# Tuning a nanobody against a UPF0102 protein

The starting design is a 113-residue nanobody that sits across a helix and a neighbouring strand of its target, the UPF0102 protein GCM10010885_00530 from Bacillota. All structures and binding changes here are computed predictions, not experimental observations.

Target: MRANRTDIGRLGEQFAAEYVERCLGWRVVARNWRTRRGELDLVALDGETLVMVEVRTRQTDRYGTPEESVDARKVNRLLRVARQFVAQTPGFAAAEVRFDLIAVDVADGMVGQFRHVRRITDDVAW

Starting nanobody, numbered sequentially rather than by an antibody scheme: DVQLQASGGGSVQAGGSLRLSCVASQNIEELIVMGWYRQVPGSQRERVALILFSSSIVAGSVEGRFTISRDNAKNSIYLQMNNLKPEDSAVYYCRAHTEGNYWGQGTQVTVSS

Co-folded model of the target and the binder:
């Protein structure tokens, strides 16, 4: 059964949250955390590591690889918002932080494929 | 690697029913997106149904007639096909998507008028 109204961005974010919790065993601690500087789509704990998950969603029924890169300006903005999250959220001041991408392809109101790219900022100082 | 075995195809008169089965070689709970596709000669495979966690969808052309379901204990997904029409005739394939795409062997469905 398909809902009467579809926001593909929200479908992608809902999938990413369920995927990290159900399939990876991570604990989601925030969704759509916003400041004046920007937004963190999904924040989760993989053990003691705080993972900031960028979620990208596109509408396509083609079989292909979702986008897997994030440019330097986006990375810098993500770093600033993530530091703000850690500073403002009790219990995370000393957390190890990692940035991941989940790229999601949606067709007909349902996720058809996805790709999880780990450590998209490995070469960037935290 | 994931192996998928599809079965349950056959010949049926229009208005009839068939149930397709797809058995996975590993724990189906670890397979994230699963579904059924169909193909007629000369065309690309078309999506018929998907199942993901507790949600499912079928293509508009089969809505109300086809249902996808999952049985974790039997490591299987099913496609219940009711009120079959000649245009449903095709080779049906099951698919699993986790780190890659895995396809079963096709099973032929033939619906005669």
């Amino acid at each position: 059964m398909r809902a009467n109204r579809t926001d593909i961005g929200r479908l992608g974010e809902q999938f990413a949250a369920e995927y990290v919790e159900r399939c990876l065993g991570w604990r989601v601690v925030a969704r759509n955390w916003r400041t004046r500087r920007g937004e963190l789509d999904l924040v989760a704990l993989d053990g003691e590591t705080l993972v900031m998950v960028e979620v990208r969603t596109r509408q396509t029924d083609r079989y292909g690889t979702p986008e897997e890169s994030v440019d330097a300006r986006k990375v810098n903005r993500l770093l600033r918002v993530a530091r703000q999250f850690v500073a403002q959220t009790p219990g995370f001041a000393a957390a190890e932080v990692r940035f991941d991408l989940i790229a999601v392809d949606v067709a007909d109101g349902m996720v058809g494929q996805f790709r999880h790219v780990r450590r998209i900022t490995d070469d960037v100082a935290w | 690697d994931v192996q998928l075995q599809a079965s349950g195809g056959g010949s049926v008169q229009a208005g009839g029913s068939l149930r397709l089965s797809c058995v996975a070689s590993q724990n189906i709970e670890e397979l994230i997106v699963m579904g059924w596709y169909r193909q007629v000669p000369g065309s690309q495979r078309e999506r018929v149904a998907l199942i993901l966690f507790s949600s499912s969808i079928v293509a508009g052309s089969v809505e109300g007639r086809f249902t996808i379901s999952r049985d974790n204990a039997k490591n299987s997904i099913y496609l219940q096909m009711n009120n079959l029409k000649p245009e449903d005739s095709a080779v049906y394939y099951c698919r699993a998507h986790t780190e890659g795409n895995y396809w079963g062997q096709g099973t032929q469905v033939t619906v005669s008028s």

The binder's Ile32 (CDR1) and Phe53 (CDR2) cover the target helix around Phe15 and Cys23. Along the target strand, binder Leu50 and Ile57 meet Met110, Leu52 meets Val111, and Val33 meets Gly112. From CDR3, Arg95 and His97 hydrogen-bond to that strand's backbone, while framework Arg47 forms a salt bridge with the target's Asp108.

## The helix face and the strand beside it

Trial 1 makes F53T and T98V. Versus the running best, still the starting design, the variant is predicted to bind much worse. Binder Phe53 had lain against target Phe15, Glu18, Arg22 and Cys23, whereas Thr98 in CDR3 only grazed Phe114. No reliable pose emerges. A small threonine probably cannot cover the helix as a ring does, though the two mutations are not separated.

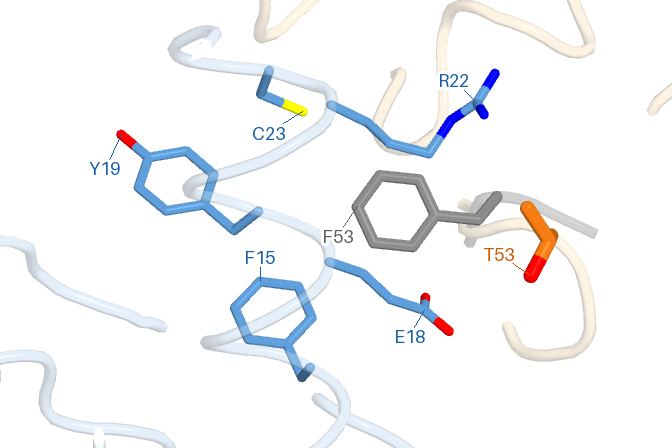
F53T beside target Phe15, Glu18, Tyr19, Arg22 and Cys23, with the old side chain gray, the new one orange and target residues blue. Only one of the repeated predictions is pictured each time, with dashes for its possible hydrogen bonds; some don't hold up in repeat predictions, and the text doesn't count them.

Trial 2 pairs V33I with F53L. Upon these mutations, the modelled complex forms far less readily. The binder gains a methylene at position 33, over target Gly112, and loses its ring at 53. The pose is again uncertain. Leucine is hydrophobic, but may lack the flat surface that suits the helix.

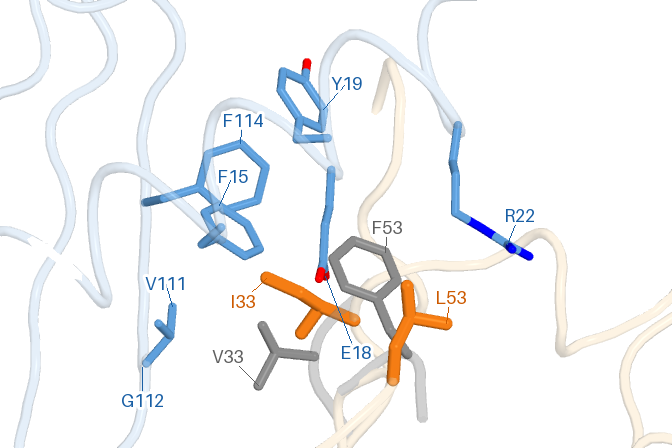
F53L and V33I with target Phe15, Glu18, Tyr19, Arg22, Val111, Gly112 and Phe114.

In trial 3, given I57S and H97L, predicted binding drops sharply. Binder Ile57 had rested on target Asp108 and Met110, and His97 on Gln113 and Phe114. Serine offers less packing surface, and leucine's side chain cannot replace histidine's hydrogen bond to the Phe114 backbone. Either loss could explain why the binder finds no convincing position.

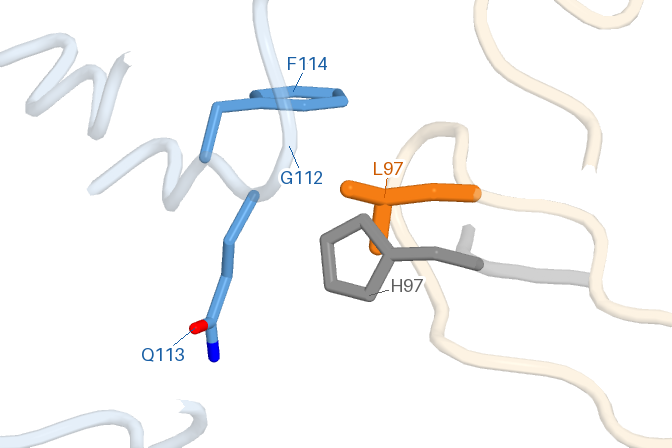
H97L beside target Gly112, Gln113 and Phe114.

Trial 4 tries S56R and T98G. Versus the running best, this pair is expected to bind much worse. Binder Ser56 only brushed target Met110, and Thr98 only brushed Phe114, so lost contacts hardly explain the uncertain pose. Added bulk in CDR2 or a looser CDR3 might be responsible.

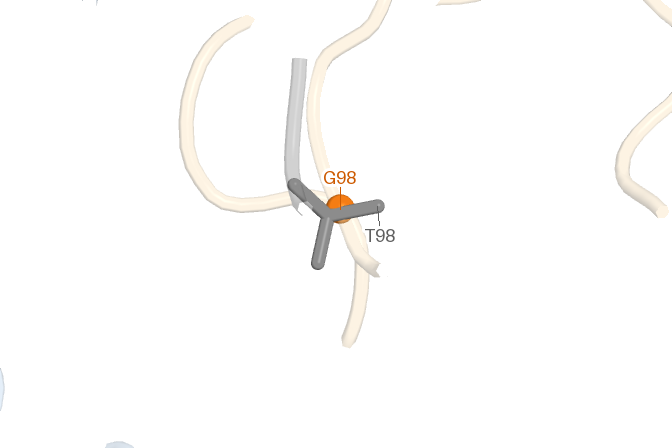
T98G, with the variant laid onto the earlier design's pose and no target residue close enough to draw.

Trial 5 combines V33I and E99G. Upon these mutations, the complex is predicted to form more readily, and both are carried forward. Binder Ile33 keeps the contact with target Gly112 and reaches Val111, which Leu52 lets go. Glu99 in CDR3 had no lasting contact, and glycine there just touches Phe114. Fuller packing on the strand may help, though credit belongs to the pair. The result also points to F53L as the likelier problem in trial 2.

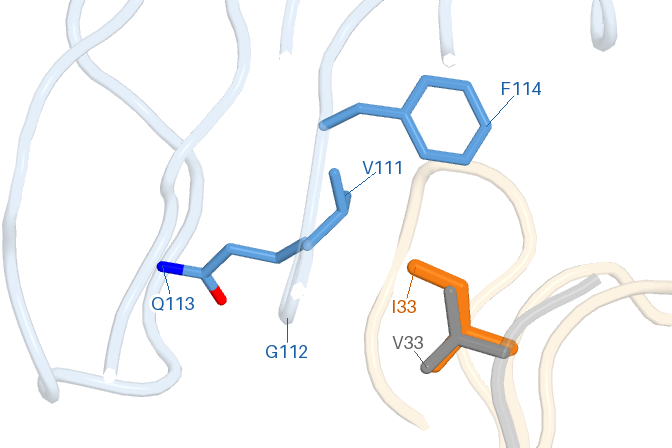
V33I beside target Val111, Gly112, Gln113 and Phe114.

## The rim and the central contacts

In trial 6, given S54T and S56L, computed binding falls steeply. These CDR2 serines had only skimmed target Arg22 and Met110, yet the variant has no dependable pose. Both replacements are bulkier, so the loop may need small residues here to hold its shape.

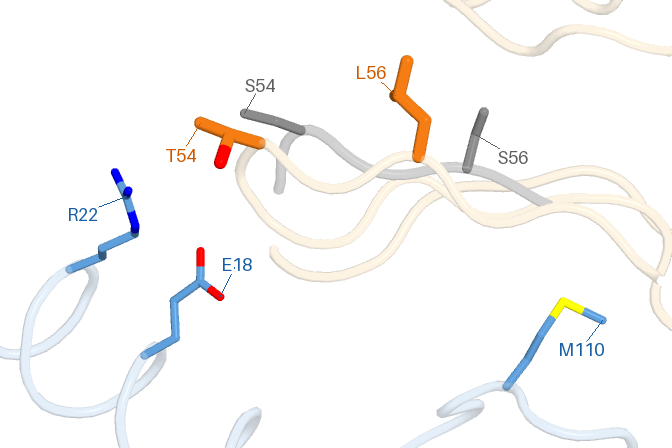
S54T and S56L near target Glu18, Arg22 and Met110.

Trial 7 makes I32V and F53L. Versus the running best, the variant is predicted to bind far worse. Binder Ile32 had packed against target Phe15, Tyr19, Cys23 and Phe114, next to Phe53. Both side chains shrink, and the placement becomes unclear. F53L is the stronger suspect, having now appeared in the same result with different partners.

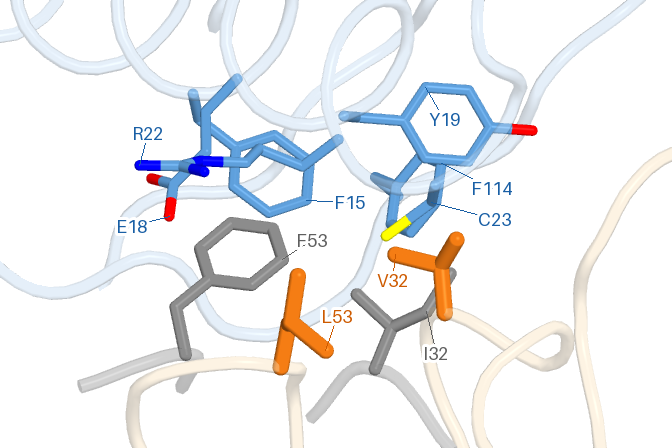
I32V and F53L with target Phe15, Glu18, Tyr19, Arg22, Cys23 and Phe114.

Trial 8 brings S54Q and N101R. Upon these mutations, the modelled complex forms much less readily. Binder Ser54 had been barely in reach of target Arg22, and Asn101 in CDR3 of Tyr63 and Gln113. The longer side chains yield no trustworthy pose, and such faint original contacts do not explain why.

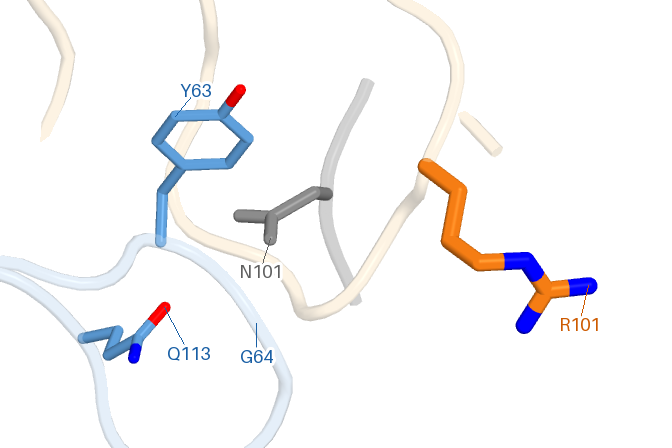
N101R near target Tyr63, Gly64 and Gln113, with the variant laid onto the earlier design's pose.

In trial 9, given L50F and G99Q, predicted binding drops. Binder Gln99 gains a hydrogen bond to target Tyr19, Phe53 also reaches Tyr19, and Tyr37 and Arg95 engage Tyr63. However, Phe50 loses leucine's contact with Met110, and Ile33 leaves Val111. Weaker packing along the strand seems to outweigh the gains.

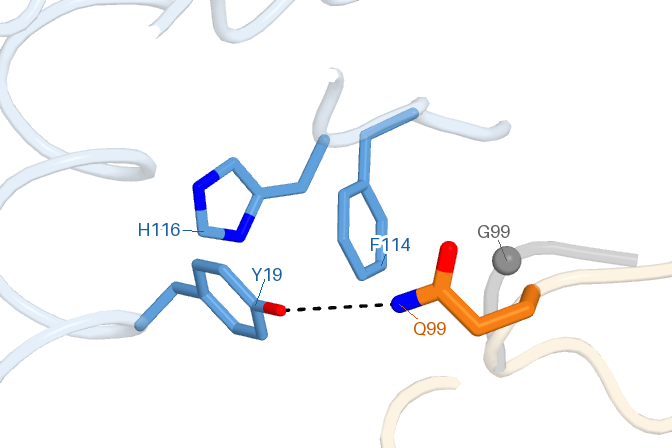
G99Q beside target Tyr19, Phe114 and His116.

Trial 10 makes R95S and H97M. Versus the running best, the design is expected to bind much worse. Binder Arg95 and His97 had hydrogen-bonded to the backbone of target Gly112 and Phe114, respectively. Serine is short and methionine's side chain has no donor, so the unresolved pose plausibly reflects losing this grip on the strand.

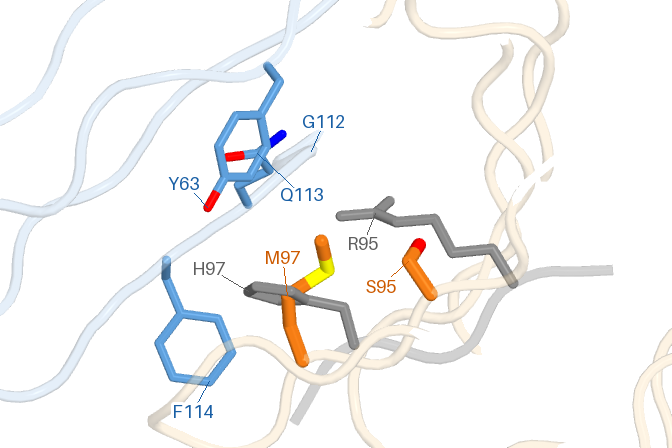
H97M and R95S with target Tyr63, Gly112, Gln113 and Phe114.

## Packing around target Phe15 and Met110

Trial 11 pairs I32A with G100R. Upon these mutations, the complex is predicted to form more readily, and this becomes the running best. Binder Ala32 gives up target Cys23 but keeps Phe15, Tyr19 and Phe114. Meanwhile, Ile33 reaches Phe15 and Phe53 reaches Tyr19, as though the smaller residue lets its neighbours settle closer. Position 100 in CDR3 makes no lasting contact before or after, so the arginine's contribution is unclear.

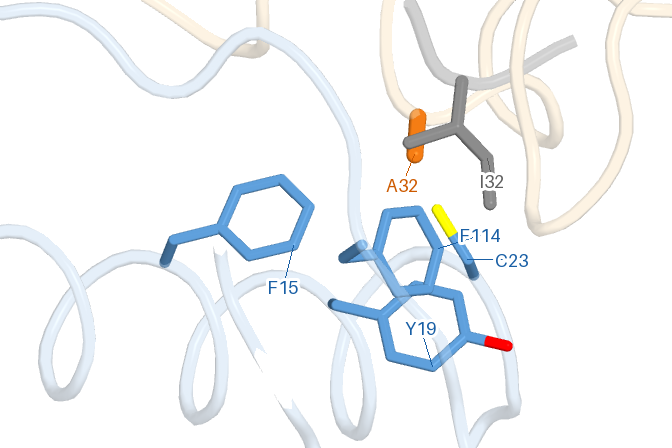
I32A beside target Phe15, Tyr19, Cys23 and Phe114.

In trial 12, given L52A and I57Y, computed binding rises strongly, and both mutations are kept. Binder Tyr57 retains isoleucine's packing on target Asp108 and Met110 and adds a hydrogen bond to Asp108. Ala52 only grazes Phe15 and Met110, where leucine had packed.

Elsewhere on the binder, Ser55 now rests on Met110, Tyr37 rests on Tyr63, and Arg47 hydrogen-bonds to the Ala107 backbone. A ring with a hydroxyl suits a methionine beside an aspartate, and trimming position 52 may let CDR2 sit closer, but neither mutation is tested alone.

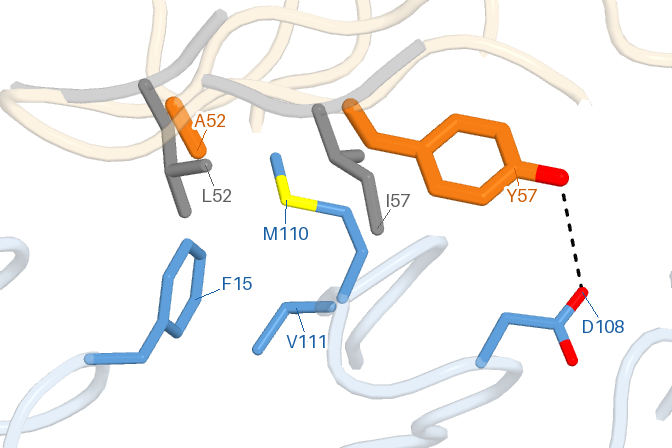
I57Y and L52A with target Phe15, Asp108, Met110 and Val111.

## The strand edge and its neighbours

Trial 13 makes E30Y and H97N. Versus the running best, the variant is predicted to bind worse. Binder Asn97 still meets target Phe114 but loses the backbone hydrogen bond and the packing on Gln113. Ile33 picks up Phe114, while Arg47 loses both Ala107 and Asp108. In CDR1, Glu30 had grazed Cys23, and tyrosine merely grazes Arg22 as well, offering little in return.

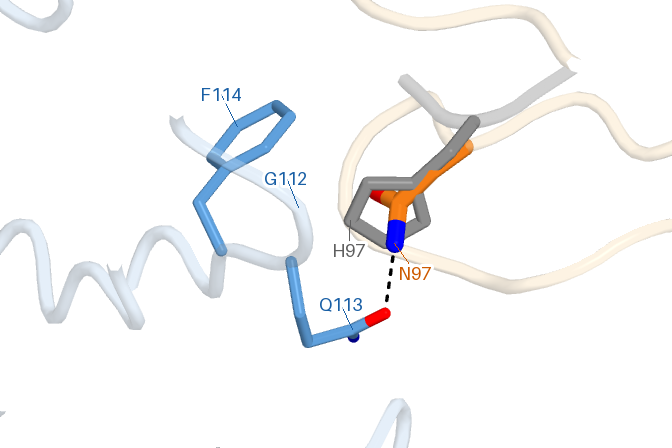
H97N beside target Gly112, Gln113 and Phe114.

Trial 14 combines H97N with N101S. Upon these mutations, the modelled complex forms far less readily. This time binder Asn97 keeps the hydrogen bond to target Phe114, so that bond alone is apparently not enough. It still loses Gln113, and position 101 has no steady contact either way.

The binder also loses its Ala32 contact with Phe15, Ile33 with Gly112 and Arg47 with Ala107. In exchange, those CDR1 residues gain Tyr19 and Phe114, and Arg95 bonds to Gln113. This suggests a shifted fit, without fully explaining so large a drop.

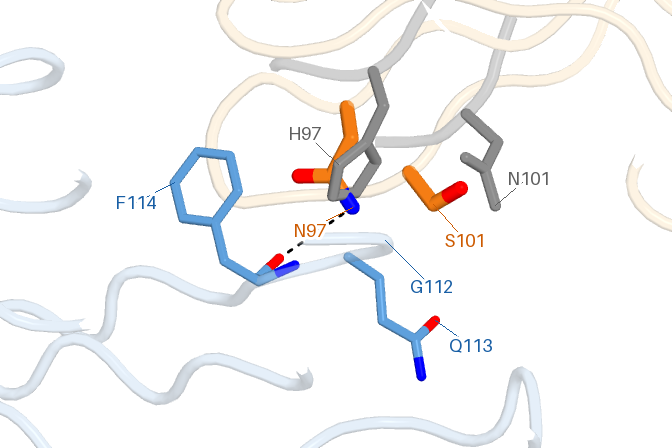
H97N and N101S with target Gly112, Gln113 and Phe114.

In trial 15, given S54D and H97N, predicted binding drops. Binder Asp54 forms a salt bridge with target Arg22 but puts like charge near Glu18, which serine had only brushed. Asn97 and Arg47 suffer the same losses as in trial 13, despite new packing by Ile33 on Phe114 and Trp103 on Tyr63. Every H97N variant loses the packing on Gln113, hinting that histidine's ring matters.

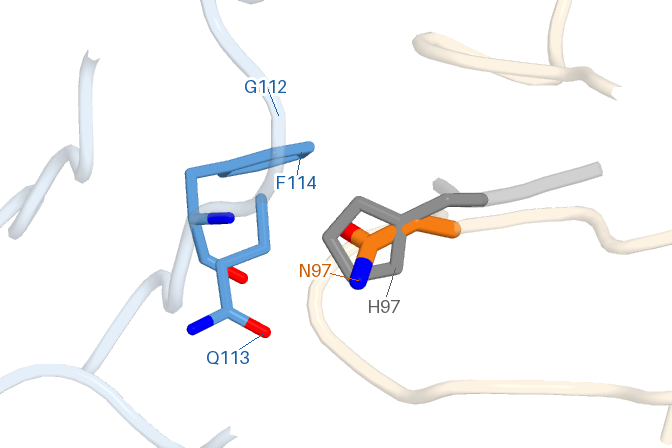
H97N next to target Gly112, Gln113 and Phe114.

Trial 16 tries I33V and L50R. Versus the running best, this pair is expected to bind much worse. Binder Ile33 had spanned target Phe15, Val111, Gly112 and Gln113, and valine keeps only Phe15. Arg50 retains leucine's contact with Met110, reaches Gly112 and bonds to the Ala107 backbone. Arg47 trades that bond for a salt bridge with Asp61, and Ser55 leaves Met110. The new polar contacts apparently cannot make up for the lost packing.

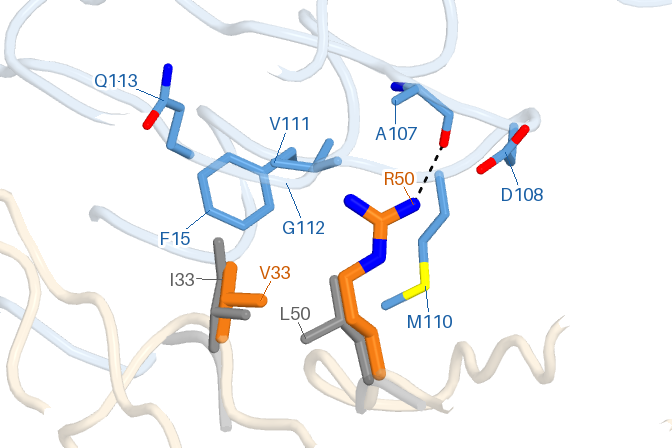
I33V and L50R with target Phe15, Ala107, Asp108 and Met110 through Gln113.

## CDR2 against the helix and strand

Trial 17 pairs F53L with G99Y. Upon these mutations, the complex is predicted to form much less readily. Binder Phe53 had covered target Phe15, Glu18, Tyr19, Arg22 and Cys23, while Gly99 just touched Phe114. As in every trial removing that ring, no credible pose remains, although the bulky Tyr99 could contribute.

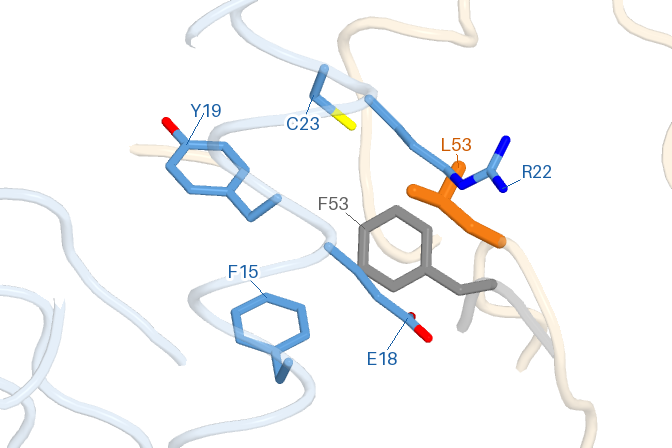
F53L beside target Phe15, Glu18, Tyr19, Arg22 and Cys23.

In trial 18, given I51V and A52V, computed binding falls. Binder position 51 loses its faint touch on target Met110. Val52 packs on Phe15 and Val111, more than alanine managed, and Ile33, Arg47 and Arg95 gain contacts with Phe114, Met110 and Gln113, respectively. Yet Ser55 leaves Met110, Tyr57 loses its bond to Asp108, and Arg47 its bond to Ala107. Bulk at 52 may prop CDR2 away, which would also fit the earlier leucine.

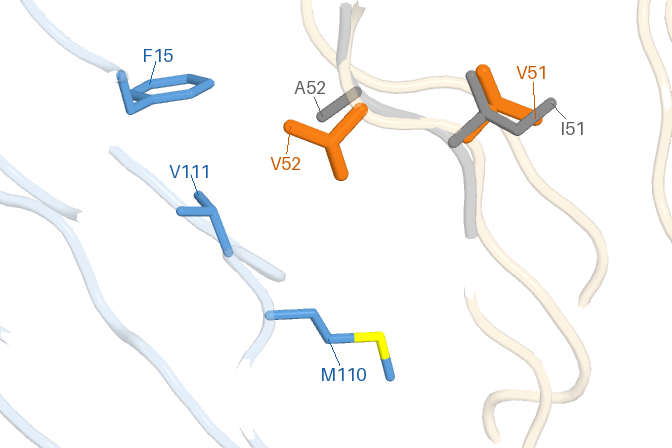
A52V and I51V with target Phe15, Met110 and Val111.

## What this target wants

The best design overall comes from trial 12 and carries I32A, V33I, L52A, I57Y, E99G and G100R. It is predicted to bind far better than the start, with a confidently modelled interface.

Final nanobody: DVQLQASGGGSVQAGGSLRLSCVASQNIEELAIMGWYRQVPGSQRERVALIAFSSSYVAGSVEGRFTISRDNAKNSIYLQMNNLKPEDSAVYYCRAHTGRNYWGQGTQVTVSS

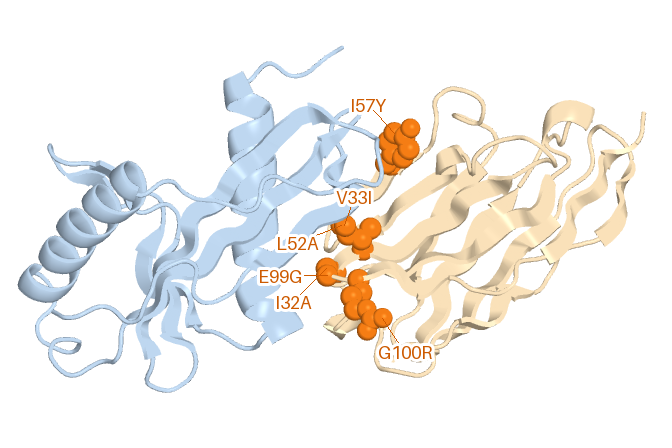
The final complex, with the target pale blue, the binder pale orange and side chains that differ from the start as orange spheres.

Since all mutations came in pairs, single-position preferences are inferences. On the target helix, the predictions favor an aromatic ring at binder position 53. On the strand, they favor Ile33 across Val111 to Gln113, Leu50 on Met110, and Arg95 and His97 bonding to the backbone. Around the target's loops, they favor Tyr57 and Arg47 at Asp108, with Tyr37 on Tyr63. Small residues at 32 and 52 appear to give these contacts room.

The predictions argue against replacing Phe53 or His97, putting phenylalanine or arginine at 50, and enlarging Ser54, Ser56 or Gly99. They also discourage chasing a new hydrogen bond or salt bridge at the cost of packing along the target strand.